# A nanobody against a Microbacterium DUF1653 domain-containing protein

Target sequence: MGLPSGAQGGSHRRREDNMDRVIDPRFESRQVTDDEWLIVDHRYGPNDLRGTVACVYRVEDGVVDVVWLRDLPLAGCYQTVFDVLEDIRRFYVHEEHKHLHAV

Starting nanobody (VHH): QVQLVETGGGLVQAGGSLRLSCAASGNTSGIAVTGWFRQAPGKQRELVAAILLSRYLLYADSVKGRFTISRDNTKGSVYLQMNSLKPEDTAVYYCAAAVANRRGSTFAYWGRGTQVTVSS

Here is the predicted structure of the unmutated complex.
Amino acid sequence: MGLPSGAQGGSHRRREDNMDRVIDPRFESRQVTDDEWLIVDHRYGPNDLRGTVACVYRVEDGVVDVVWLRDLPLAGCYQTVFDVLEDIRRFYVHEEHKHLHAV
Amino acid sequence: QVQLVETGGGLVQAGGSLRLSCAASGNTSGIAVTGWFRQAPGKQRELVAAILLSRYLLYADSVKGRFTISRDNTKGSVYLQMNSLKPEDTAVYYCAAAVANRRGSTFAYWGRGTQVTVSS
Repeated sequence: MGLPSGAQGGSHRRREDNMDRVIDPRFESRQVTDDEWLIVDHRYGPNDLRGTVACVYRVEDGVVDVVWLRDLPLAGCYQTVFDVLEDIRRFYVHEEHKHLHAV
Repeated sequence: QVQLVETGGGLVQAGGSLRLSCAASGNTSGIAVTGWFRQAPGKQRELVAAILLSRYLLYADSVKGRFTISRDNTKGSVYLQMNSLKPEDTAVYYCAAAVANRRGSTFAYWGRGTQVTVSS
């Protein structure tokens, strides 16, 4: 078990050093309760309901159910909230690639 | 399965208030999200408010601070209190319910809708 590097190196500069993420952090999970998360799309303002992609519910260890607020052709059940988020990101990476194909 | 019935629509002057009610009957145990949609003539249907299983509340920016969604846990009824109504709130309002673990369809159950008309 290695030491977590998330100790935040002690830098207090106000810029988020985590902005060095290579990919766009468009989609994030926000925990509402111990058993409930929202998946948020940051391309919408914080007050825009269209920015809530899904509600995710823990059913038991290793099982989460998804209620899609955005109509996506994705599964309704996953092992973790992280798997939901990754499936959404994977879907939208494909959509962005289509736009780069346009001549 | 689930039947949803909206009541409480009507004609109201701008600045007025209405309270919509959504009664659910049947097997409601699979419902995780209940929401209010509205559709104005010539416009797409839009979600304006939703209440999650945890009672977390979601609102469209256009209604935030004016509309309040709530749920009576003993009856299972869901309400939309609409205050400071504007003519642009004129629409048919639908109650809808989403079930978990459904692929490709977010809201499986819909009421027939109730008309809200806000006159200037």

The site on this DUF1653 protein comprised strands bearing V32, E36, L38, C55, Y57 and D65 to W68, with a neighbouring loop and helix contributing N47 and L49. The nanobody met it mainly through CDR2 and CDR3. All structures and binding changes described here were computed, not measured in the lab.

Numbering is sequential along each chain rather than by an antibody scheme. From here on, target residues are labelled as such, and all others belong to the nanobody. Each variant was built on and compared with the reference, the best design up to that point.

## CDR2 and the strands around target E36

Y56->L/Y59->I probably made no difference to binding, so the starting design remained the reference. In CDR2, leucine lay against target V32 and L38 as Y56 had, while position 59 still only grazed target N47 and L49. Neither aromatic ring appeared essential.

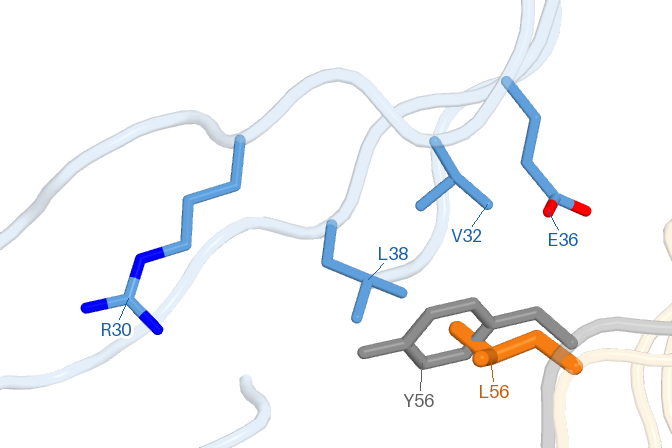
Y56->L beside target R30, V32, E36 and L38, with the old side chain gray, the new one orange and target residues blue. Dashes in these pictures mark polar contacts in a single prediction; some don't hold up in repeat predictions, and the text doesn't count them.

The interaction between the target and the L52->T/L57->P variant was predicted to benefit, and this became the reference. L52 had rested against target E36 and C55, whereas threonine hydrogen-bonded to E36. A hydroxyl is a natural partner for a carboxylate. V33 in CDR1 also gained contact with target C55. Position 57 had no steady contact before or after, but proline may have stiffened CDR2, so the credit could not be divided.

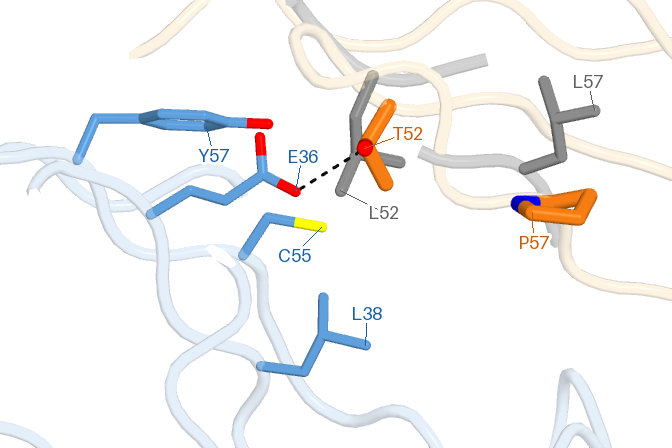
L52->T/L57->P with target E36, L38, C55 and Y57.

Under Y56->N/G104->N, predicted affinity went down, and the reference stood. Y56 had covered target V32 and L38 and, in this reference, hydrogen-bonded to target N47. The short, polar asparagine only brushed L38. In CDR3, position 104 stayed at the fringe of the interface. Uncovering the hydrophobic patch was the likelier cost.

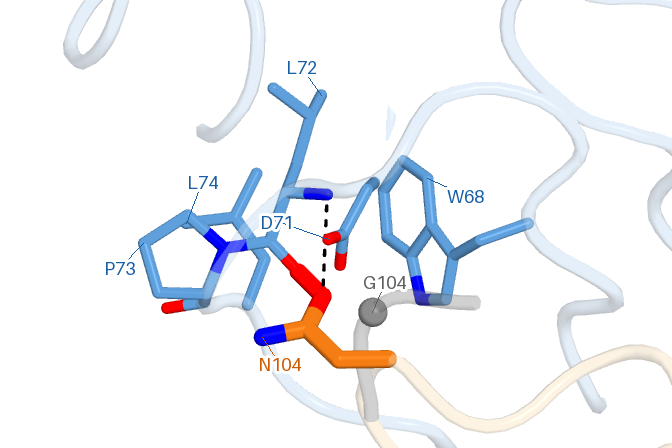
G104->N with target W68, D71, L72, P73 and L74.

There was reason to expect that T52->M/R103->F made binding neither stronger nor weaker, and it was not kept. Methionine gave up the hydrogen bond to target E36 but spread across target V32, E36, L38, C55 and Y57, while Y56 lost target L38. Phenylalanine traded a hydrogen bond to the backbone of target P73 for packing along target P73 to A75. Broader packing may have offset the lost polar contacts.

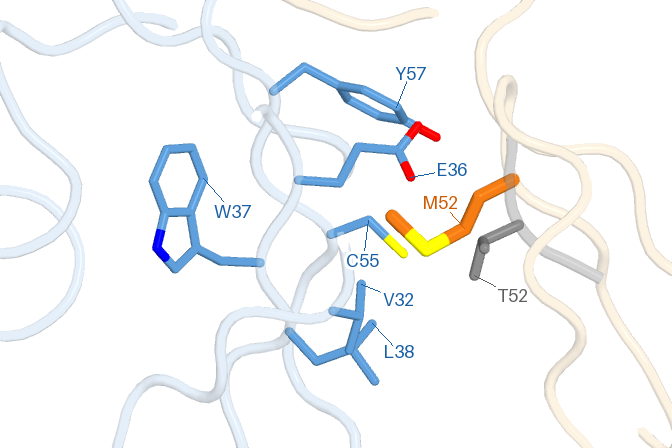
T52->M with target V32, E36, W37, L38, C55 and Y57.

After T52->I/R102->S, modelled binding was tentatively reduced, and the reference was retained. Isoleucine touched target E36 but could not hydrogen-bond to it, and it lacked methionine's compensating reach. This plausibly explained the decline, although the CDR3 mutation could have contributed. There, R102 had skimmed target V66 and W68, and serine formed a backbone hydrogen bond with target G76.

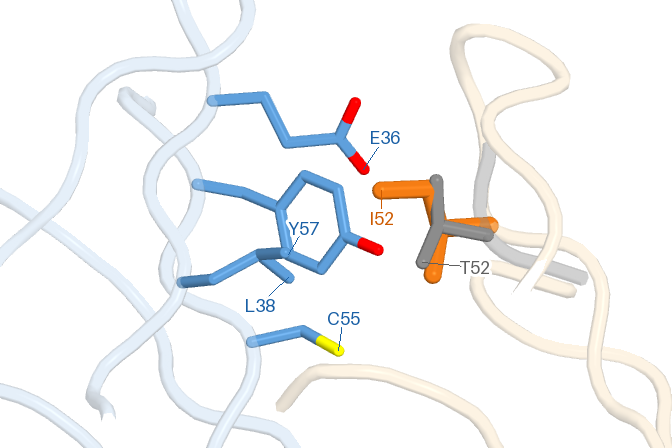
T52->I with target E36, L38, C55 and Y57.

## The central strands and their flanks

With Y56->I/A100->L in place, the nanobody was predicted to bind better, and both mutations were carried forward. Isoleucine kept the packing on target V32 and L38, without tyrosine's hydrogen bond to target N47. In CDR3, A100 had reached only target D65, whereas leucine also covered target Y57 and V59. Backbone hydrogen bonds appeared from L53 to target E36 and from N101 to target D65, and A98 met target V67. The pair may have seated both loops more closely.

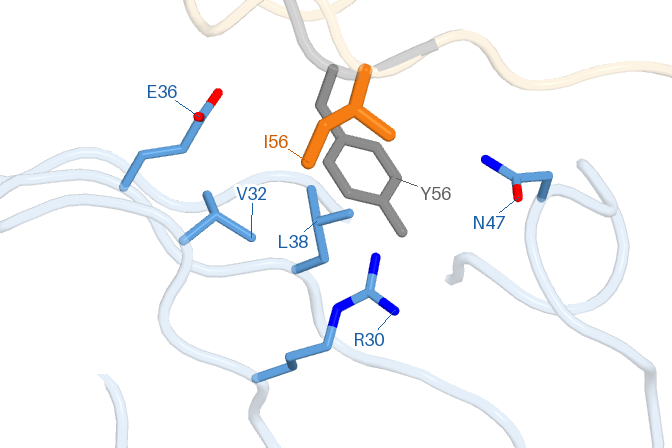
Y56->I with target R30, V32, E36, L38 and N47.

Y59->M/A98->Y probably impaired binding and was dropped. The backbone of Y59 had by now paired with target N47 and L49, and methionine kept only the bond to N47. Tyrosine at 98 still lay on target V67 and added a hydrogen bond to the backbone of target V66. However, L53, P57 and R102 lost backbone bonds to target E36, N47 and D65, respectively. The bulky ring may have displaced the loops, though its effect was not isolated.

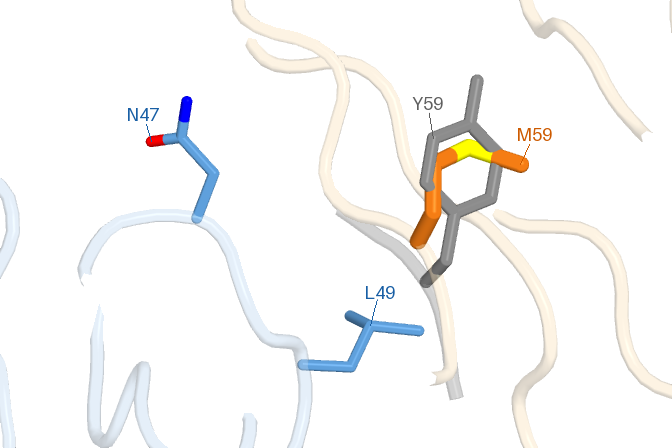
Y59->M with target N47 and L49.

The target's interaction with the S54->G/R55->G variant was expected to benefit, making it the new reference. Glycine at 54 lost serine's side-chain hydrogen bond to target E36 but kept the backbone one. Position 55 had no steady contact in either form, and A32 gained a backbone hydrogen bond to target Y57. Glycines permit backbone angles that other residues resist, which may have eased the CDR2 turn.

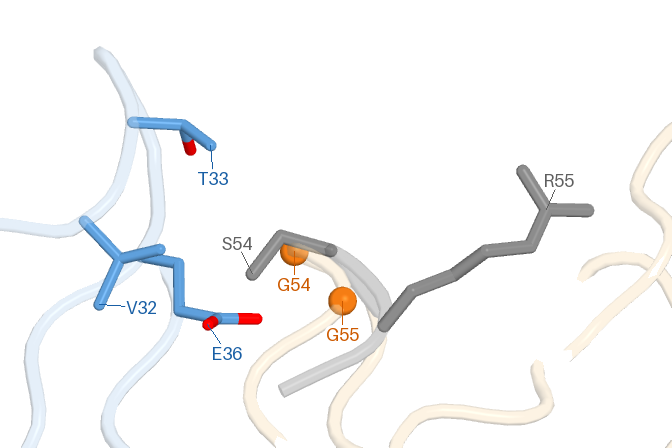
S54->G/R55->G with target V32, T33 and E36.

## CDR3 near target D65 and CDR2 near target L49

Under N101->D/G104->L, computed affinity held steady, as did the reference. Aspartate lost the backbone bond that N101 had made to target D65, and leucine found no steady partner where G104 had grazed target V66 and G76. R102 moved its salt bridge from target E60 to D65, and both R102 and S105 lost backbone bonds. The CDR3 tip seemed able to rearrange at little cost.

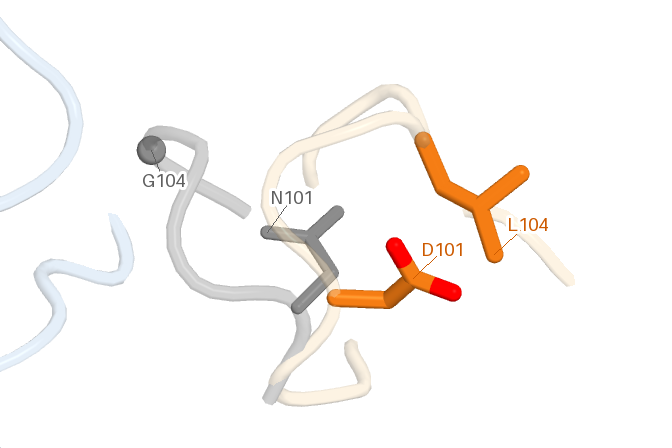
G104->L/N101->D, with the old binder laid onto the new pose and no target residue close enough to draw.

N101->D/R103->Y was expected to leave binding neither stronger nor weaker, and it was not adopted. This time aspartate preserved the backbone hydrogen bond to target D65, which requires no particular side chain. Tyrosine, like R103, scarcely reached target G76.

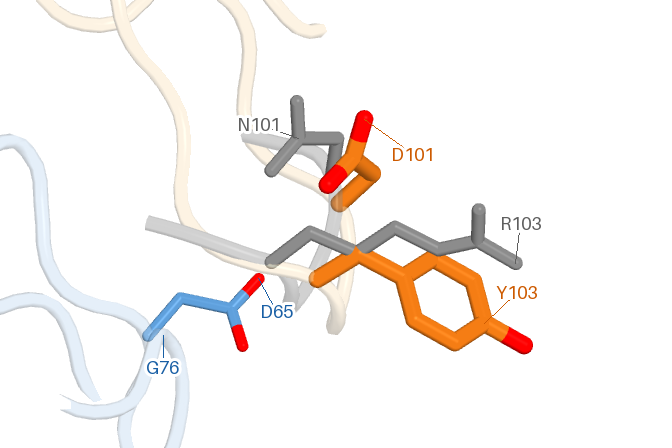
N101->D/R103->Y with target D65 and G76.

After L58->Y/R103->N, predicted binding was sharply reduced, and the variant was discarded. No reliable pose emerged, so new contacts could not be read. L58 had nestled among target N47, L49 and T52, whereas R103 was peripheral and had tolerated other replacements. Crowding by the larger tyrosine was therefore the more plausible cause.

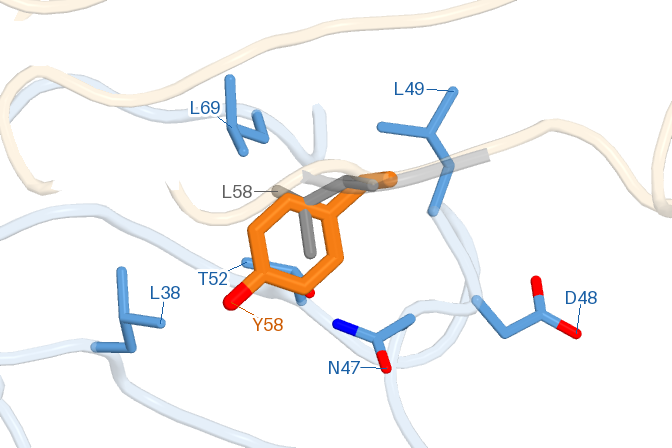
L58->Y with target L38, N47, D48, L49, T52 and L69.

With N101->D/G104->N, the nanobody plausibly bound about the same in the model, leaving the reference unchanged. Aspartate only brushed target D65, asparagine made no steady contact, and R102 and S105 lost backbone bonds to target D65 and V66. This tolerance of N104 hinted that Y56->N had caused the earlier decline, though the backgrounds differed.

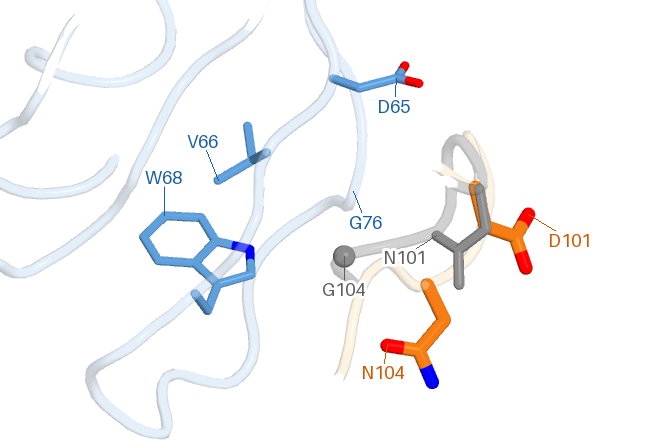
G104->N/N101->D with target D65, V66, W68 and G76.

G54->N/L58->I probably impaired binding severely and was rejected. Asparagine touched target T33 and bonded to target E36 through its side chain instead of its backbone. Isoleucine kept target L49 and T52 but exchanged target N47 for L38. A32, L53 and P57 lost backbone bonds to target Y57, E36 and N47, respectively. Either a side chain in the turn or the altered branching at 58 could have shifted CDR2.

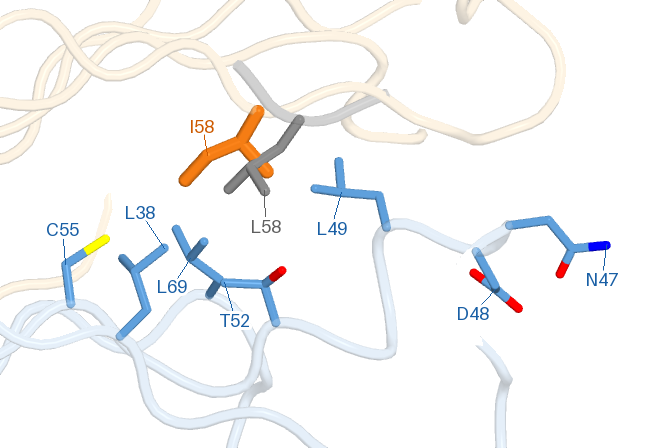
L58->I with target L38, N47, D48, L49, T52, C55 and L69.

The predicted interaction between the target and the L100->R/R102->Y variant was essentially unaffected, and the reference stayed. Arginine at 100 kept leucine's contact with target Y57 but not D65. Tyrosine at 102 replaced the salt bridge to target E60 with packing on target V59 and retained the backbone bond to target D65. The salt bridge thus looked replaceable.

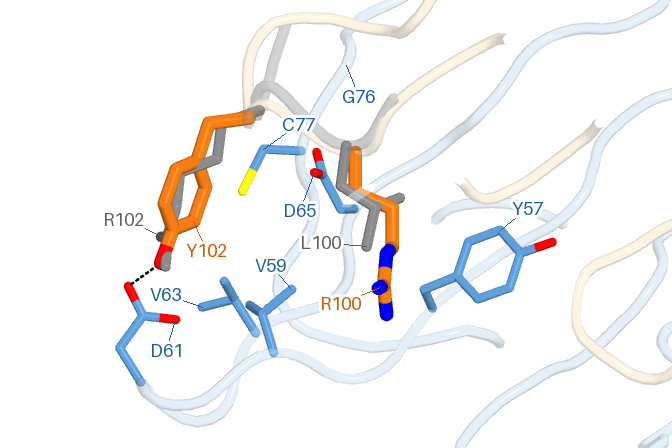
R102->Y/L100->R with target Y57, V59, D61, V63, D65, G76 and C77.

Under L100->F/G104->S, modelled affinity held steady, so neither mutation was kept. Phenylalanine also retained target Y57 and lost D65, while serine had no steady partner. R102 and S105 lost polar contacts, and T106 gained a hydrogen bond to the backbone of target W68. Leucine, arginine and phenylalanine all offer enough nonpolar surface to lie against a tyrosine, which may explain their similar outcomes.

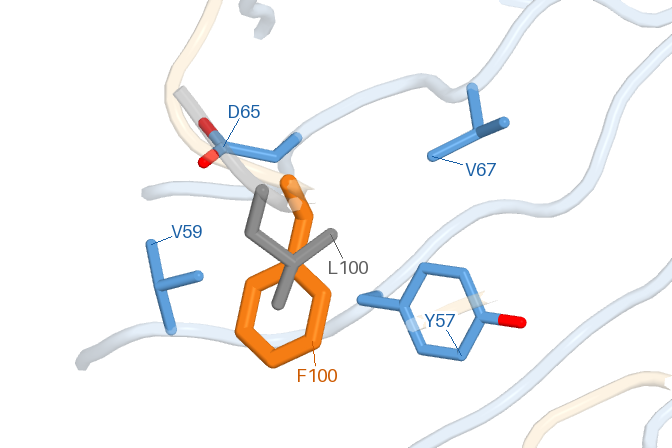
L100->F with target Y57, V59, D65 and V67.

## The rim of the site

There was reason to expect that G54->S/G104->R made binding weaker, and it was set aside. Serine regained its side-chain bond to target E36. Arginine reached well beyond glycine, forming a salt bridge with target D71 and hydrogen bonds to the backbone of target L72 and L74. Meanwhile, I56 lost target L38, and A32 and P57 lost their backbone bonds to target Y57 and N47. New contacts at the rim apparently did not repay this disturbance, which either mutation could have caused.

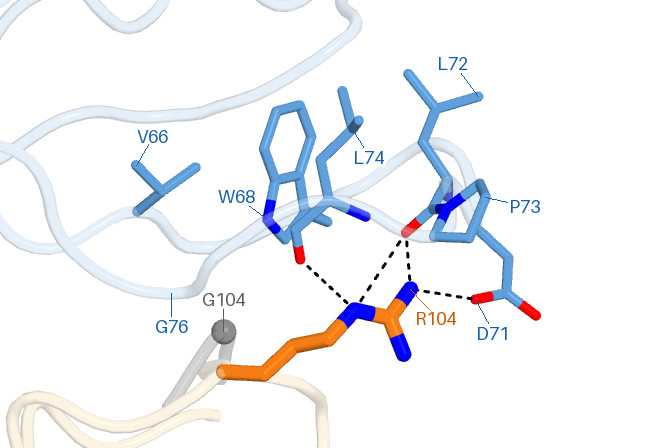
G104->R with target V66, W68, D71, L72, P73, L74 and G76.

After I56->Y/N101->D, predicted binding was tentatively unchanged, and the reference remained. Tyrosine covered target V32 and L38 as isoleucine had, also reaching target N47 and hydrogen-bonding to target R30. Aspartate again lost the backbone bond to target D65. Covering the hydrophobic patch seemed to matter more than which large side chain did it.

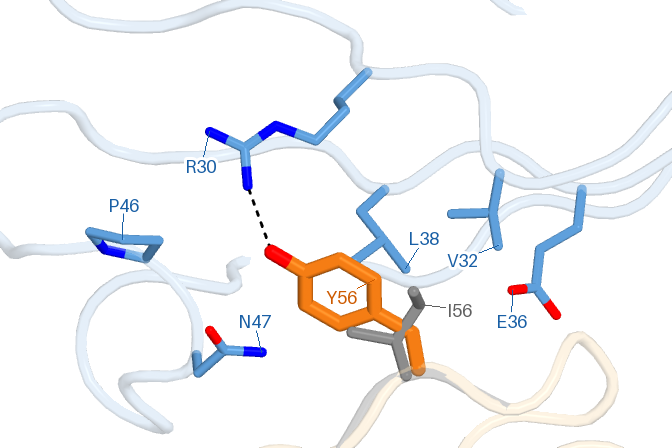
I56->Y with target R30, V32, E36, L38, P46 and N47.

With A50->R/P57->F, the nanobody was predicted to bind far worse, and the pair was discarded. In CDR2, A50 had sat just within reach of target L49, and the backbone of P57 had bonded to target N47. The variant gave no trustworthy pose, so contacts could not explain the result. Arginine may have lacked room, or CDR2 may have needed proline's rigidity.

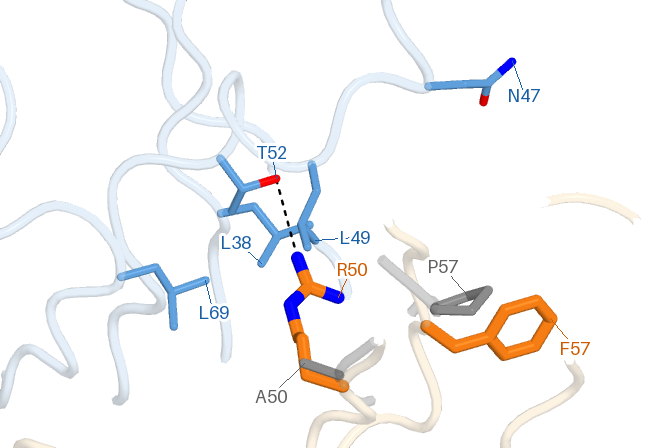
A50->R/P57->F with target L38, N47, L49, T52 and L69.

Y59->W/R102->L probably made no difference to binding and was not retained. Tryptophan preserved the backbone pairing with target N47 and L49 and added packing on N47. Leucine lost arginine's salt bridge to target E60 and only grazed target D65, while L53 and S105 lost backbone bonds. Again, the charge at 102 appeared dispensable.

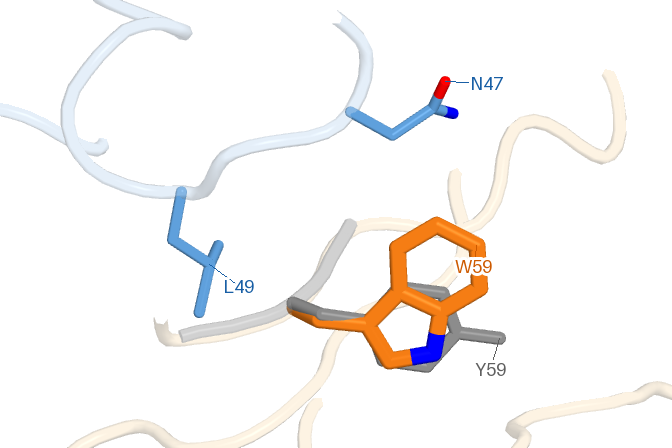
Y59->W with target N47 and L49.

## The complete interface

The best design overall combined L52->T, S54->G, R55->G, Y56->I, L57->P and A100->L. It was predicted to bind far better than the starting nanobody, with a confidently modelled interface.

Final sequence: QVQLVETGGGLVQAGGSLRLSCAASGNTSGIAVTGWFRQAPGKQRELVAAITLGGIPLYADSVKGRFTISRDNTKGSVYLQMNSLKPEDTAVYYCAAAVLNRRGSTFAYWGRGTQVTVSS

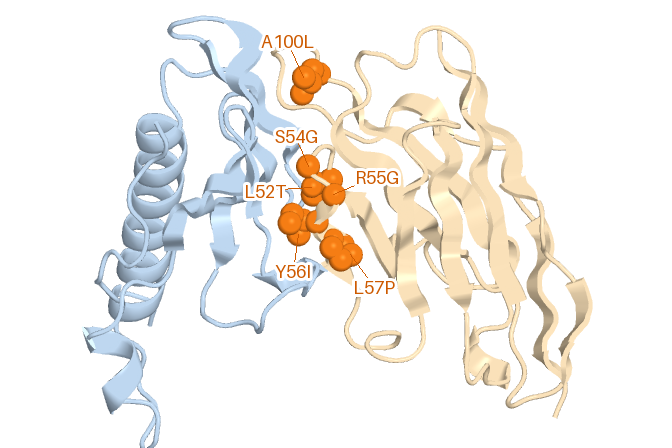
The whole final complex, with the target pale blue, the binder pale orange and side chains that differ from the start as orange spheres.

Because mutations came in pairs, preferences at single positions remained inferences. The predictions favored a closely seated CDR2, with threonine at 52 bonding to target E36, glycines at 54 and 55, a sizeable hydrophobic residue at 56 over target V32 and L38, proline at 57, and leucine at 58 against target N47, L49 and T52. Positions 57 and 59 held the target N47 to L49 segment through their backbones, and D61 formed a salt bridge with target R50.

Across the strands, the predictions favored keeping A32 on target Y57, V33 on target C55 and V67, a small residue at 98, and a side chain at 100 long enough to reach target Y57. Positions 101 to 104 accepted varied chemistry, with no clear gain from new contacts there. The changes to avoid, judging by the variants predicted to bind worse, were a short polar residue at 56, isoleucine at 52, a side chain at 54, bulk at 50 or 98, and replacement of P57 or, especially, L58.